# Side-chain swaps in a minibinder against an IrrE N-terminal-like protein

The target was an IrrE N-terminal-like domain-containing protein from Erysipelotrichaceae.

Target sequence: MGFEDFCRQNNICVTRCCLPKTTKGLCYLLEDTYYVLLNWNYSIEVNKQSLKHELIHILKNHFNTDISSEDDCEKEVDMIMPYADQYLQDYGINME

Starting minibinder: DARYLPLEVPGMRSFAEKAIAKSEDAKQDALHIMTVIYNIAREKGSSQKYIDKFLSIVKLLENN

Backbone model:
Amino acid sequence: MGFEDFCRQNNICVTRCCLPKTTKGLCYLLEDTYYVLLNWNYSIEVNKQSLKHELIHILKNHFNTDISSEDDCEKEVDMIMPYADQYLQDYGINME
Amino acid sequence: DARYLPLEVPGMRSFAEKAIAKSEDAKQDALHIMTVIYNIAREKGSSQKYIDKFLSIVKLLENN
């Protein structure tokens, strides 16, 4: 399944926009749509890593859990990031 | 290092309040972020209650 088709099926809206330099990207859930904002002040390569990071949050359901710790969620994503491409591919997501 | 945040809509006011308490730089970053979120909600035609919520948070950041 291609990336665009995955986003369409899962109501994921990806936008590159101007954000503070302290923020590479952010994601929020509003009315069943995941908004993924990527900071255009960073390179395309950084934006690709940011996108993978936010997609893993979505796949791990970090917006709909009673897990209270942001730190625990970030640790979980950090553990996955070294093999993010394989992880996403196992969900049928091709970032290439 | 820049942060990646899953930002929950019910927690956006708390996010703004924490930024106000932390520093002027944190407040300005939060104001920038919330302004972008507000503008996207308007452009995408989100429900008025969320547009109003986001605008109220922007005003909170501008006024404190």

All structures and changes in binding described here came from computation, not from measurement.

## The binder's strand and N-terminal loop

The first variant had alanine in place of Pro6, a residue of the binder's strand that rested against the target's His57 and Phe63. Predicted affinity was higher, and this became the working design. Alanine kept both contacts, while the binder's Leu7 and Ile37 replaced its Ile33 against the target's Leu26. Removing the proline ring may have let the strand settle more comfortably.

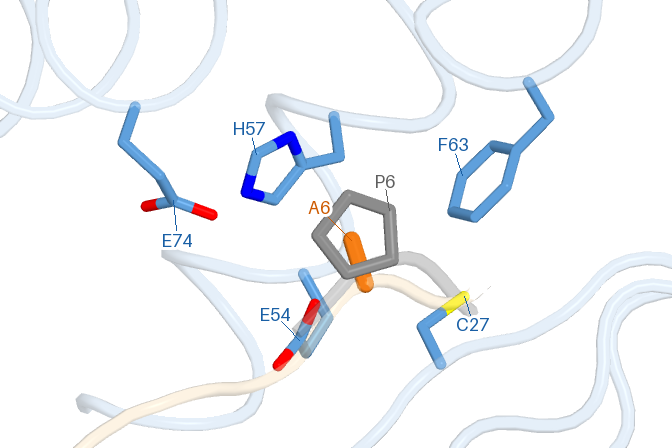
Alanine in place of Pro6 near the target's His57 and Phe63, with the old side chain gray, the new one orange and target residues blue. Here and below, any dashes link polar atoms that lie close in one sampled model; some don't hold up in repeat predictions, and the text doesn't count them.

Methionine was tried in place of Arg3, a loop residue whose backbone hydrogen-bonded to that of the target's Thr22 and Lys24. The swap was predicted to be neutral and was not kept. Only the bond to Lys24 remained. At this stage the position bound through its main chain, which probably made the side chain unimportant.

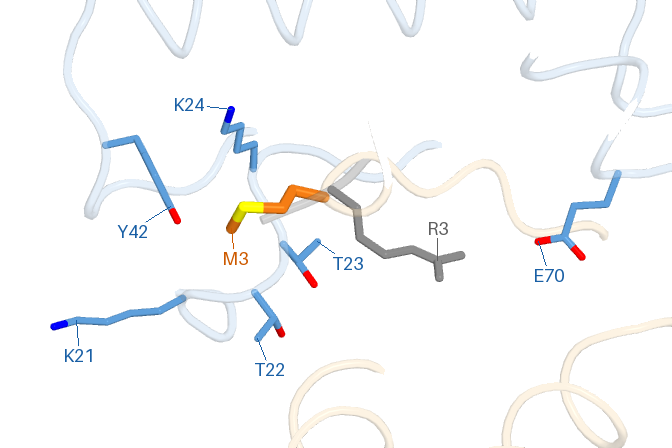
Methionine in place of Arg3, with the target's Thr22 and Lys24.

Glutamine in place of the new Ala6, still against the target's His57 and Phe63, left predicted affinity about the same, so alanine stayed. Glutamine preserved these contacts and added hydrogen bonds to the target's Glu54 and His57. Such bonds may only have repaid the cost of stripping water from the polar groups.

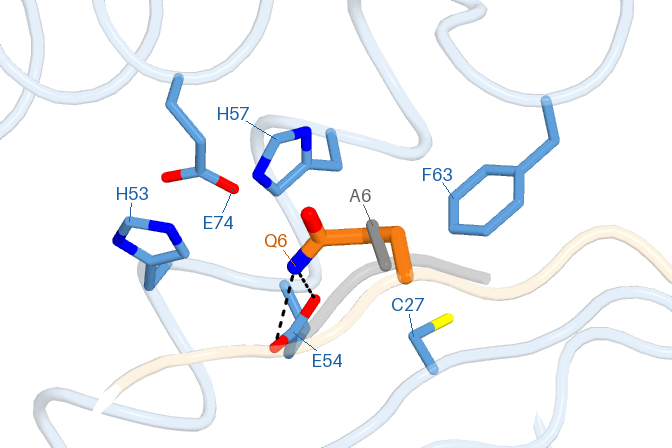
Glutamine in place of Ala6, with the target's Glu54, His57 and Phe63.

## Helix 2 and the loop after it

The next variant carried asparagine in place of Ser46, a binder loop residue that only grazed the target's Leu30 and Glu31. Predicted affinity hardly moved, and serine was retained. Asparagine lay against Leu30 and hydrogen-bonded to Glu31, but these peripheral contacts apparently added little.

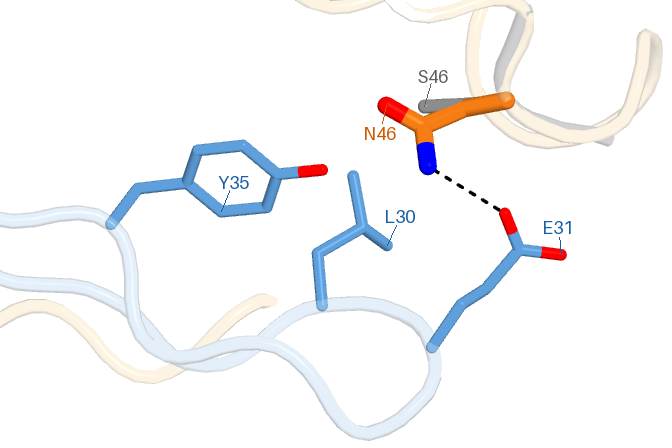
Asparagine in place of Ser46, with the target's Leu30 and Glu31.

In the binder's helix 2, Asp29 touched the target's Pro20 and hydrogen-bonded to its Thr22. Isoleucine in its place was predicted to be neutral and was set aside. It contacted both residues without the hydrogen bond, so nonpolar contact seemed an even trade for the polar one.

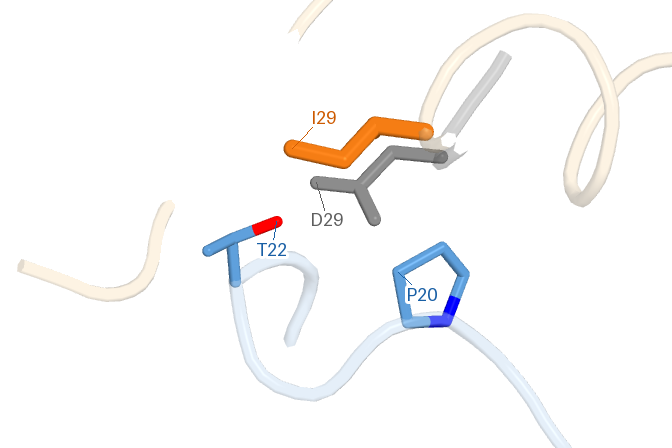
Isoleucine in place of Asp29, with the target's Pro20 and Thr22.

One turn along, His32 lay against the target's Cys18, Leu19 and Pro20 and hydrogen-bonded to the Cys18 backbone. With phenylalanine in its place, predicted affinity was essentially unchanged, and histidine stayed. The new ring covered the same residues but could not form the bond, which suggested that the bond was dispensable.

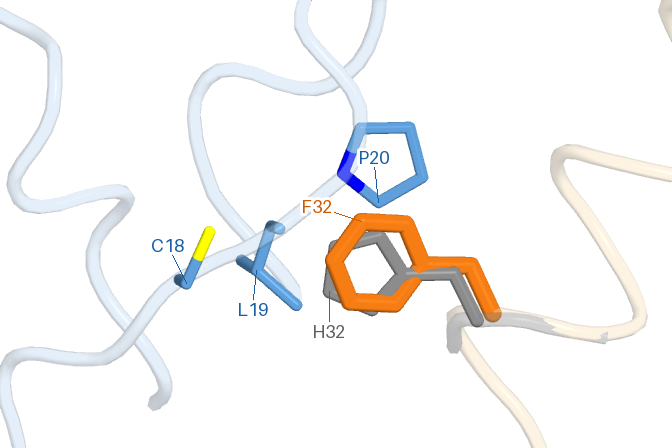
Phenylalanine in place of His32, with the target's Cys18, Leu19 and Pro20.

## The loops flanking the strand

Arginine was placed at position 8 of the binder, where glutamate had made only glancing contact with the target's His62, Phe63 and Thr65. The swap was predicted to be beneficial and entered the working design. Arginine hydrogen-bonded to the backbone of the target's His62 and Ser68 and lay against its Glu70. A long, positive side chain that donates hydrogen bonds probably suited these carbonyls and the acidic surroundings better than a negative one.

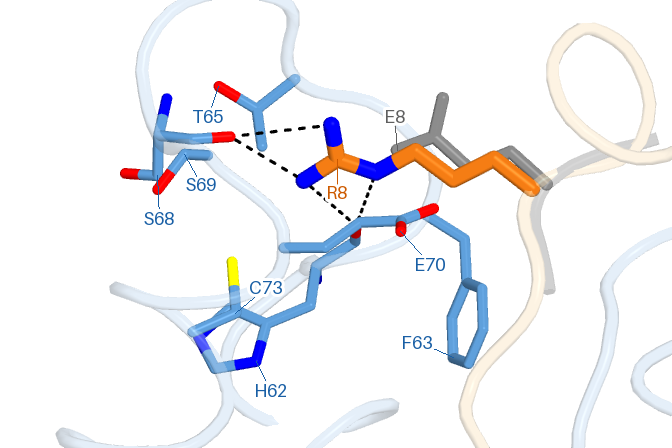
Arginine in place of Glu8, with the target's His62, Ser68 and Glu70.

On the other side of the strand, proline was tried in place of Tyr4, which touched the target's Lys24, Ser50 and His53. Predicted affinity rose, and proline was carried forward. It kept the Ser50 and His53 contacts but gave up Lys24. The binder's Arg3 now formed salt bridges with the target's Glu74 and Asp78, and the backbone of its Leu5 hydrogen-bonded to the target's Glu54. Proline restricts the backbone and may have held the loop in a shape that allowed these interactions.

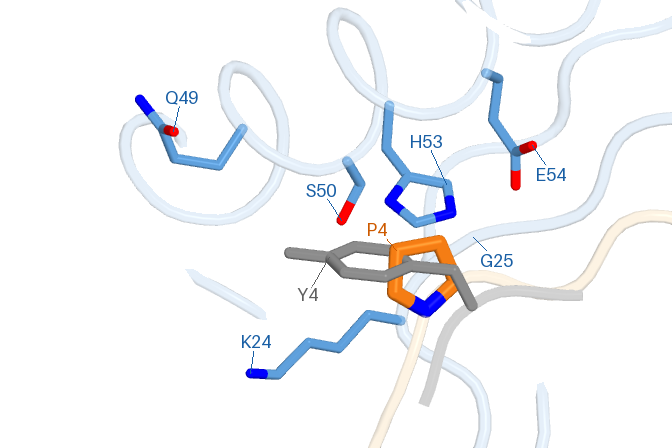
Proline in place of Tyr4, with the target's Lys24, Ser50, His53 and Glu54.

## Helix contacts with the target's strands

Phe54, in the binder's helix 3, rested on the target's Leu30. Leucine in its place gave a much lower predicted affinity and was rejected. Leucine scarcely reached Leu30. Farther away, the binder's Arg3 lost its backbone bonds to the target's Thr22 and Lys24, and its Arg8 lost contact with the target's Glu70. The aromatic ring may therefore have helped to position the whole binder.

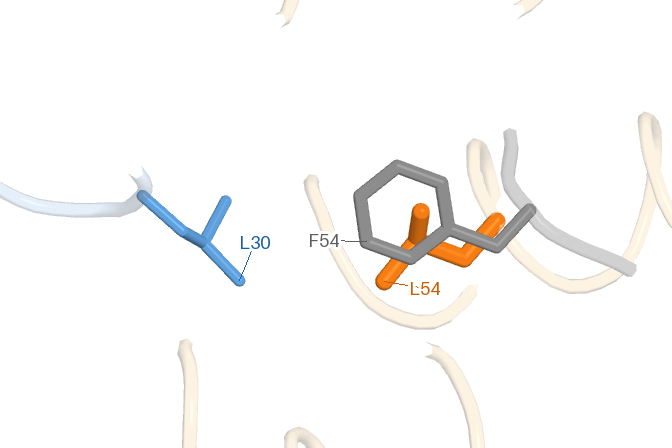
Leucine in place of Phe54, with the target's Leu30.

Valine in place of Ile37, a helix 2 residue against the target's Leu26 and Tyr28, was predicted to be neutral, and isoleucine was retained. The shorter side chain touched only Tyr28, which the binder's Val9 now also contacted. The site seemed to tolerate a slightly smaller hydrophobic residue.

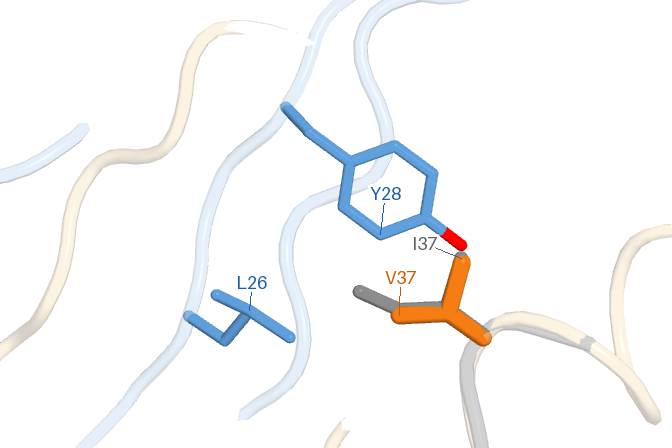
Valine in place of Ile37, with the target's Leu26 and Tyr28.

## The strand and helix 2

Another variant had histidine in place of the binder's Ala6, beside the target's His57 and Phe63. Predicted affinity stayed level, and alanine remained. Histidine kept those contacts, reached the target's Glu70 and Glu74, and hydrogen-bonded to His57 and Glu74. Since alanine, glutamine and histidine fared alike, the earlier gain probably came from removing proline.

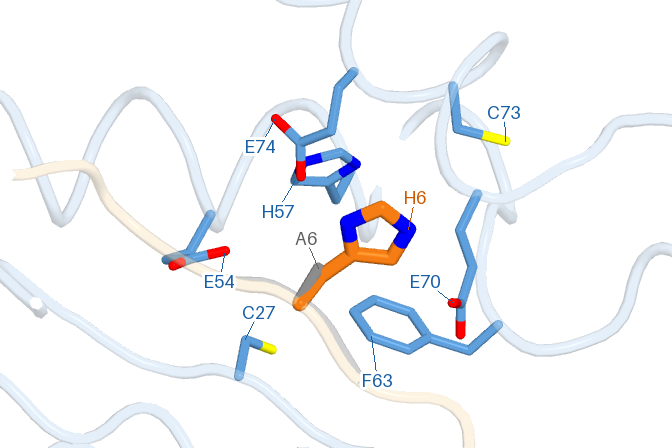
Histidine in place of Ala6, with the target's His57, Phe63, Glu70 and Glu74.

The binder's Leu5 touched the target's Leu26, and its backbone hydrogen-bonded to the target's Gly25, Cys27 and Glu54. Phenylalanine in its place made no appreciable difference to predicted affinity and was not adopted. It preserved all of this and added contact with the target's Thr23, while the backbone of the binder's Ala6 gained a bond to the target's Glu74. The shared strand pairing likely mattered more than side-chain size.

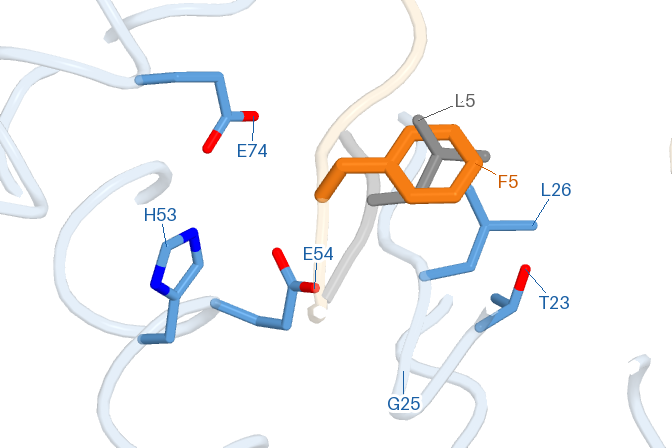
Phenylalanine in place of Leu5, with the target's Thr23, Gly25, Leu26 and Glu54.

Threonine was then tested in place of the binder's His32, which spanned the target's Cys18 to Pro20 and bonded to the Cys18 backbone. This swap was predicted to be neutral, leaving the working design as it was. Threonine touched only Pro20, so the wider reach of histidine appeared to contribute little.

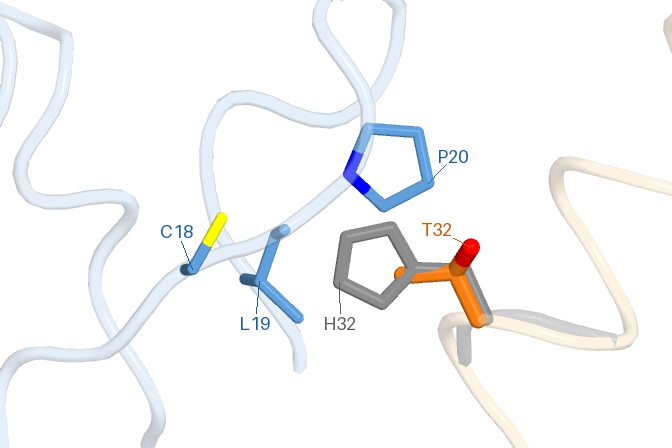
Threonine in place of His32, with the target's Cys18, Leu19 and Pro20.

Leu7 of the binder's strand lay against the target's Leu26 and paired through its backbone with the target's Cys27. Phenylalanine in its place was predicted to be deleterious and was dropped. The pairing survived, but the Leu26 contact did not. The binder's Ile37 also lost Leu26, and its Arg8 and Lys44 parted from the target's Glu70 and Tyr35, respectively. The ring was probably too bulky for this space and displaced its neighbors.

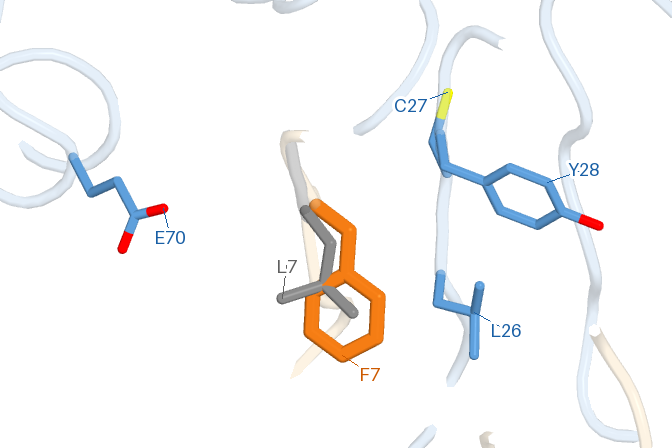
Phenylalanine in place of Leu7, with the target's Leu26, Cys27 and Tyr28.

## Helices 3 and 2

Arginine in place of Tyr50, which lay in the binder's helix 3 against the target's Leu30 and Glu31, lowered predicted affinity, and tyrosine was kept. Arginine touched Leu30 but, despite its complementary charge, did not engage Glu31. A flexible, charged chain may have covered this surface less well than a flat ring.

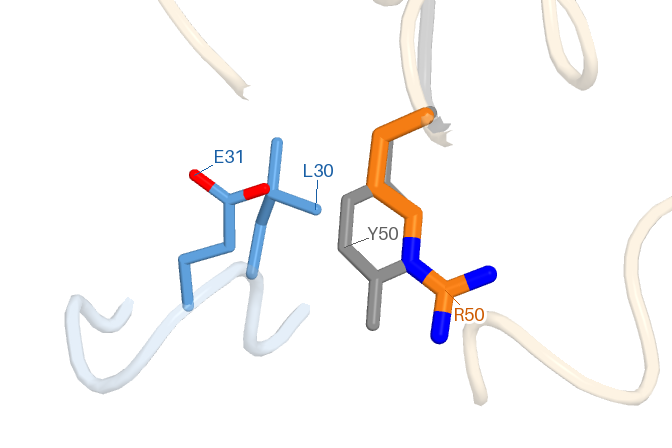
Arginine in place of Tyr50, with the target's Leu30 and Glu31.

The opposite charge came next, with glutamate in place of the same Tyr50 over the target's Leu30 and Glu31. Predicted affinity was lower here too, and the swap was discarded. Glutamate likewise retained only the Leu30 contact. Because both charges fared poorly, loss of the aromatic ring was the simpler explanation.

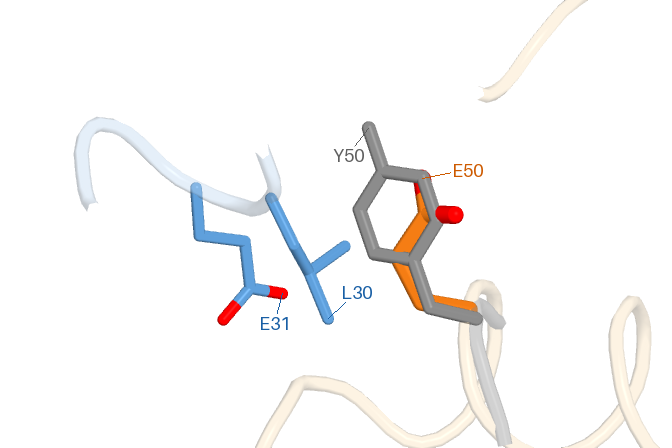
Glutamate in place of Tyr50, with the target's Leu30 and Glu31.

Lysine was tried in place of the binder's Ile37, against the target's Leu26 and Tyr28. It was predicted to be strongly deleterious and was not kept. Lysine touched only Tyr28, and the binder's Ala2 lost contact with the target's Thr22 while its Arg3 lost the backbone bonds to Thr22 and Lys24. Valine had given up Leu26 without penalty, so the likelier cause was a long, charged side chain in a hydrophobic site.

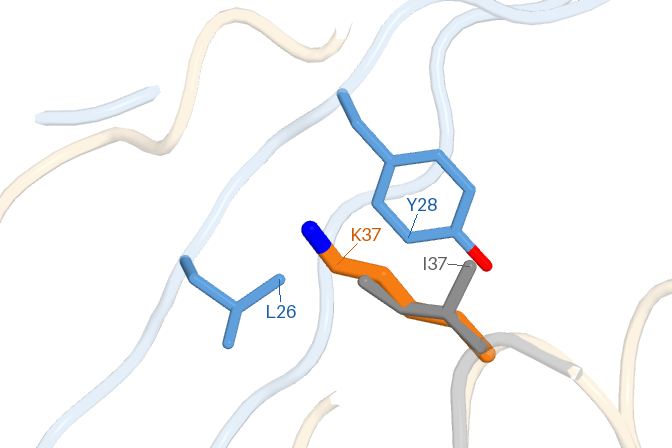
Lysine in place of Ile37, with the target's Leu26 and Tyr28.

With glutamine in place of the binder's His32, the partner of the target's Cys18, Leu19 and Pro20, predicted affinity was about the same, and histidine was retained. Glutamine touched Leu19 and Pro20 but neither contacted nor bonded to Cys18. Together with phenylalanine and threonine, it suggested a permissive position.

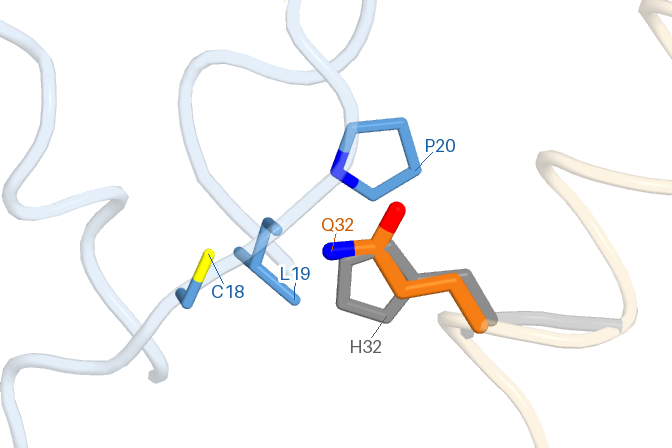
Glutamine in place of His32, with the target's Cys18, Leu19 and Pro20.

## What the predictions favored for this target

The best design combined proline in place of Tyr4, alanine in place of Pro6 and arginine in place of Glu8. Its predicted affinity was much higher than that of the starting design, and its interface was modelled with confidence.

Final minibinder: DARPLALRVPGMRSFAEKAIAKSEDAKQDALHIMTVIYNIAREKGSSQKYIDKFLSIVKLLENN

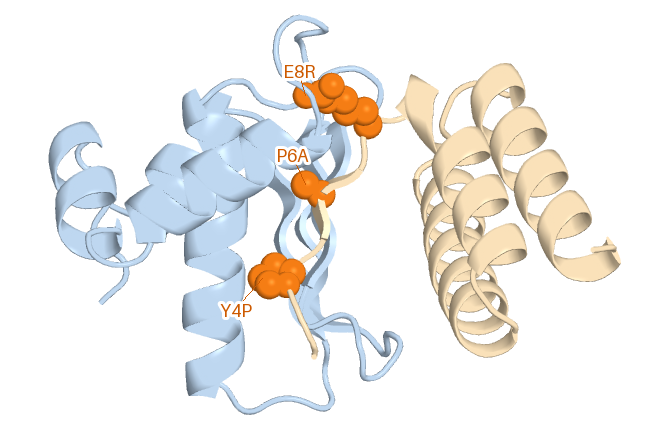
The final complex, with the target pale blue, the binder pale orange and the side chains that differ from the start as orange spheres.

The predictions favored a short binder strand, residues 5 to 7, paired with the target's Gly25 and Cys27. Position 5 accepted leucine or phenylalanine, position 6 did better without proline, and position 7 preferred leucine to phenylalanine against the target's Leu26. Beside the strand, they favored proline at position 4 and arginine at position 8, facing the target's backbone carbonyls and Glu70. The binder's Arg3 reached the target's Glu74 and Asp78, although it was not varied after those salt bridges appeared.

On the binder's helices, the predictions favored isoleucine or valine at position 37, against the target's Tyr28, and aromatic rings at positions 50 and 54, over the target's Leu30. Positions 29, 32 and 46 tolerated every swap tried, and extra side-chain hydrogen bonds at 6 or 46 brought no predicted gain. The changes to avoid, by these predictions, were a charged residue at 37 or 50, added bulk at 7 and a smaller side chain at 54.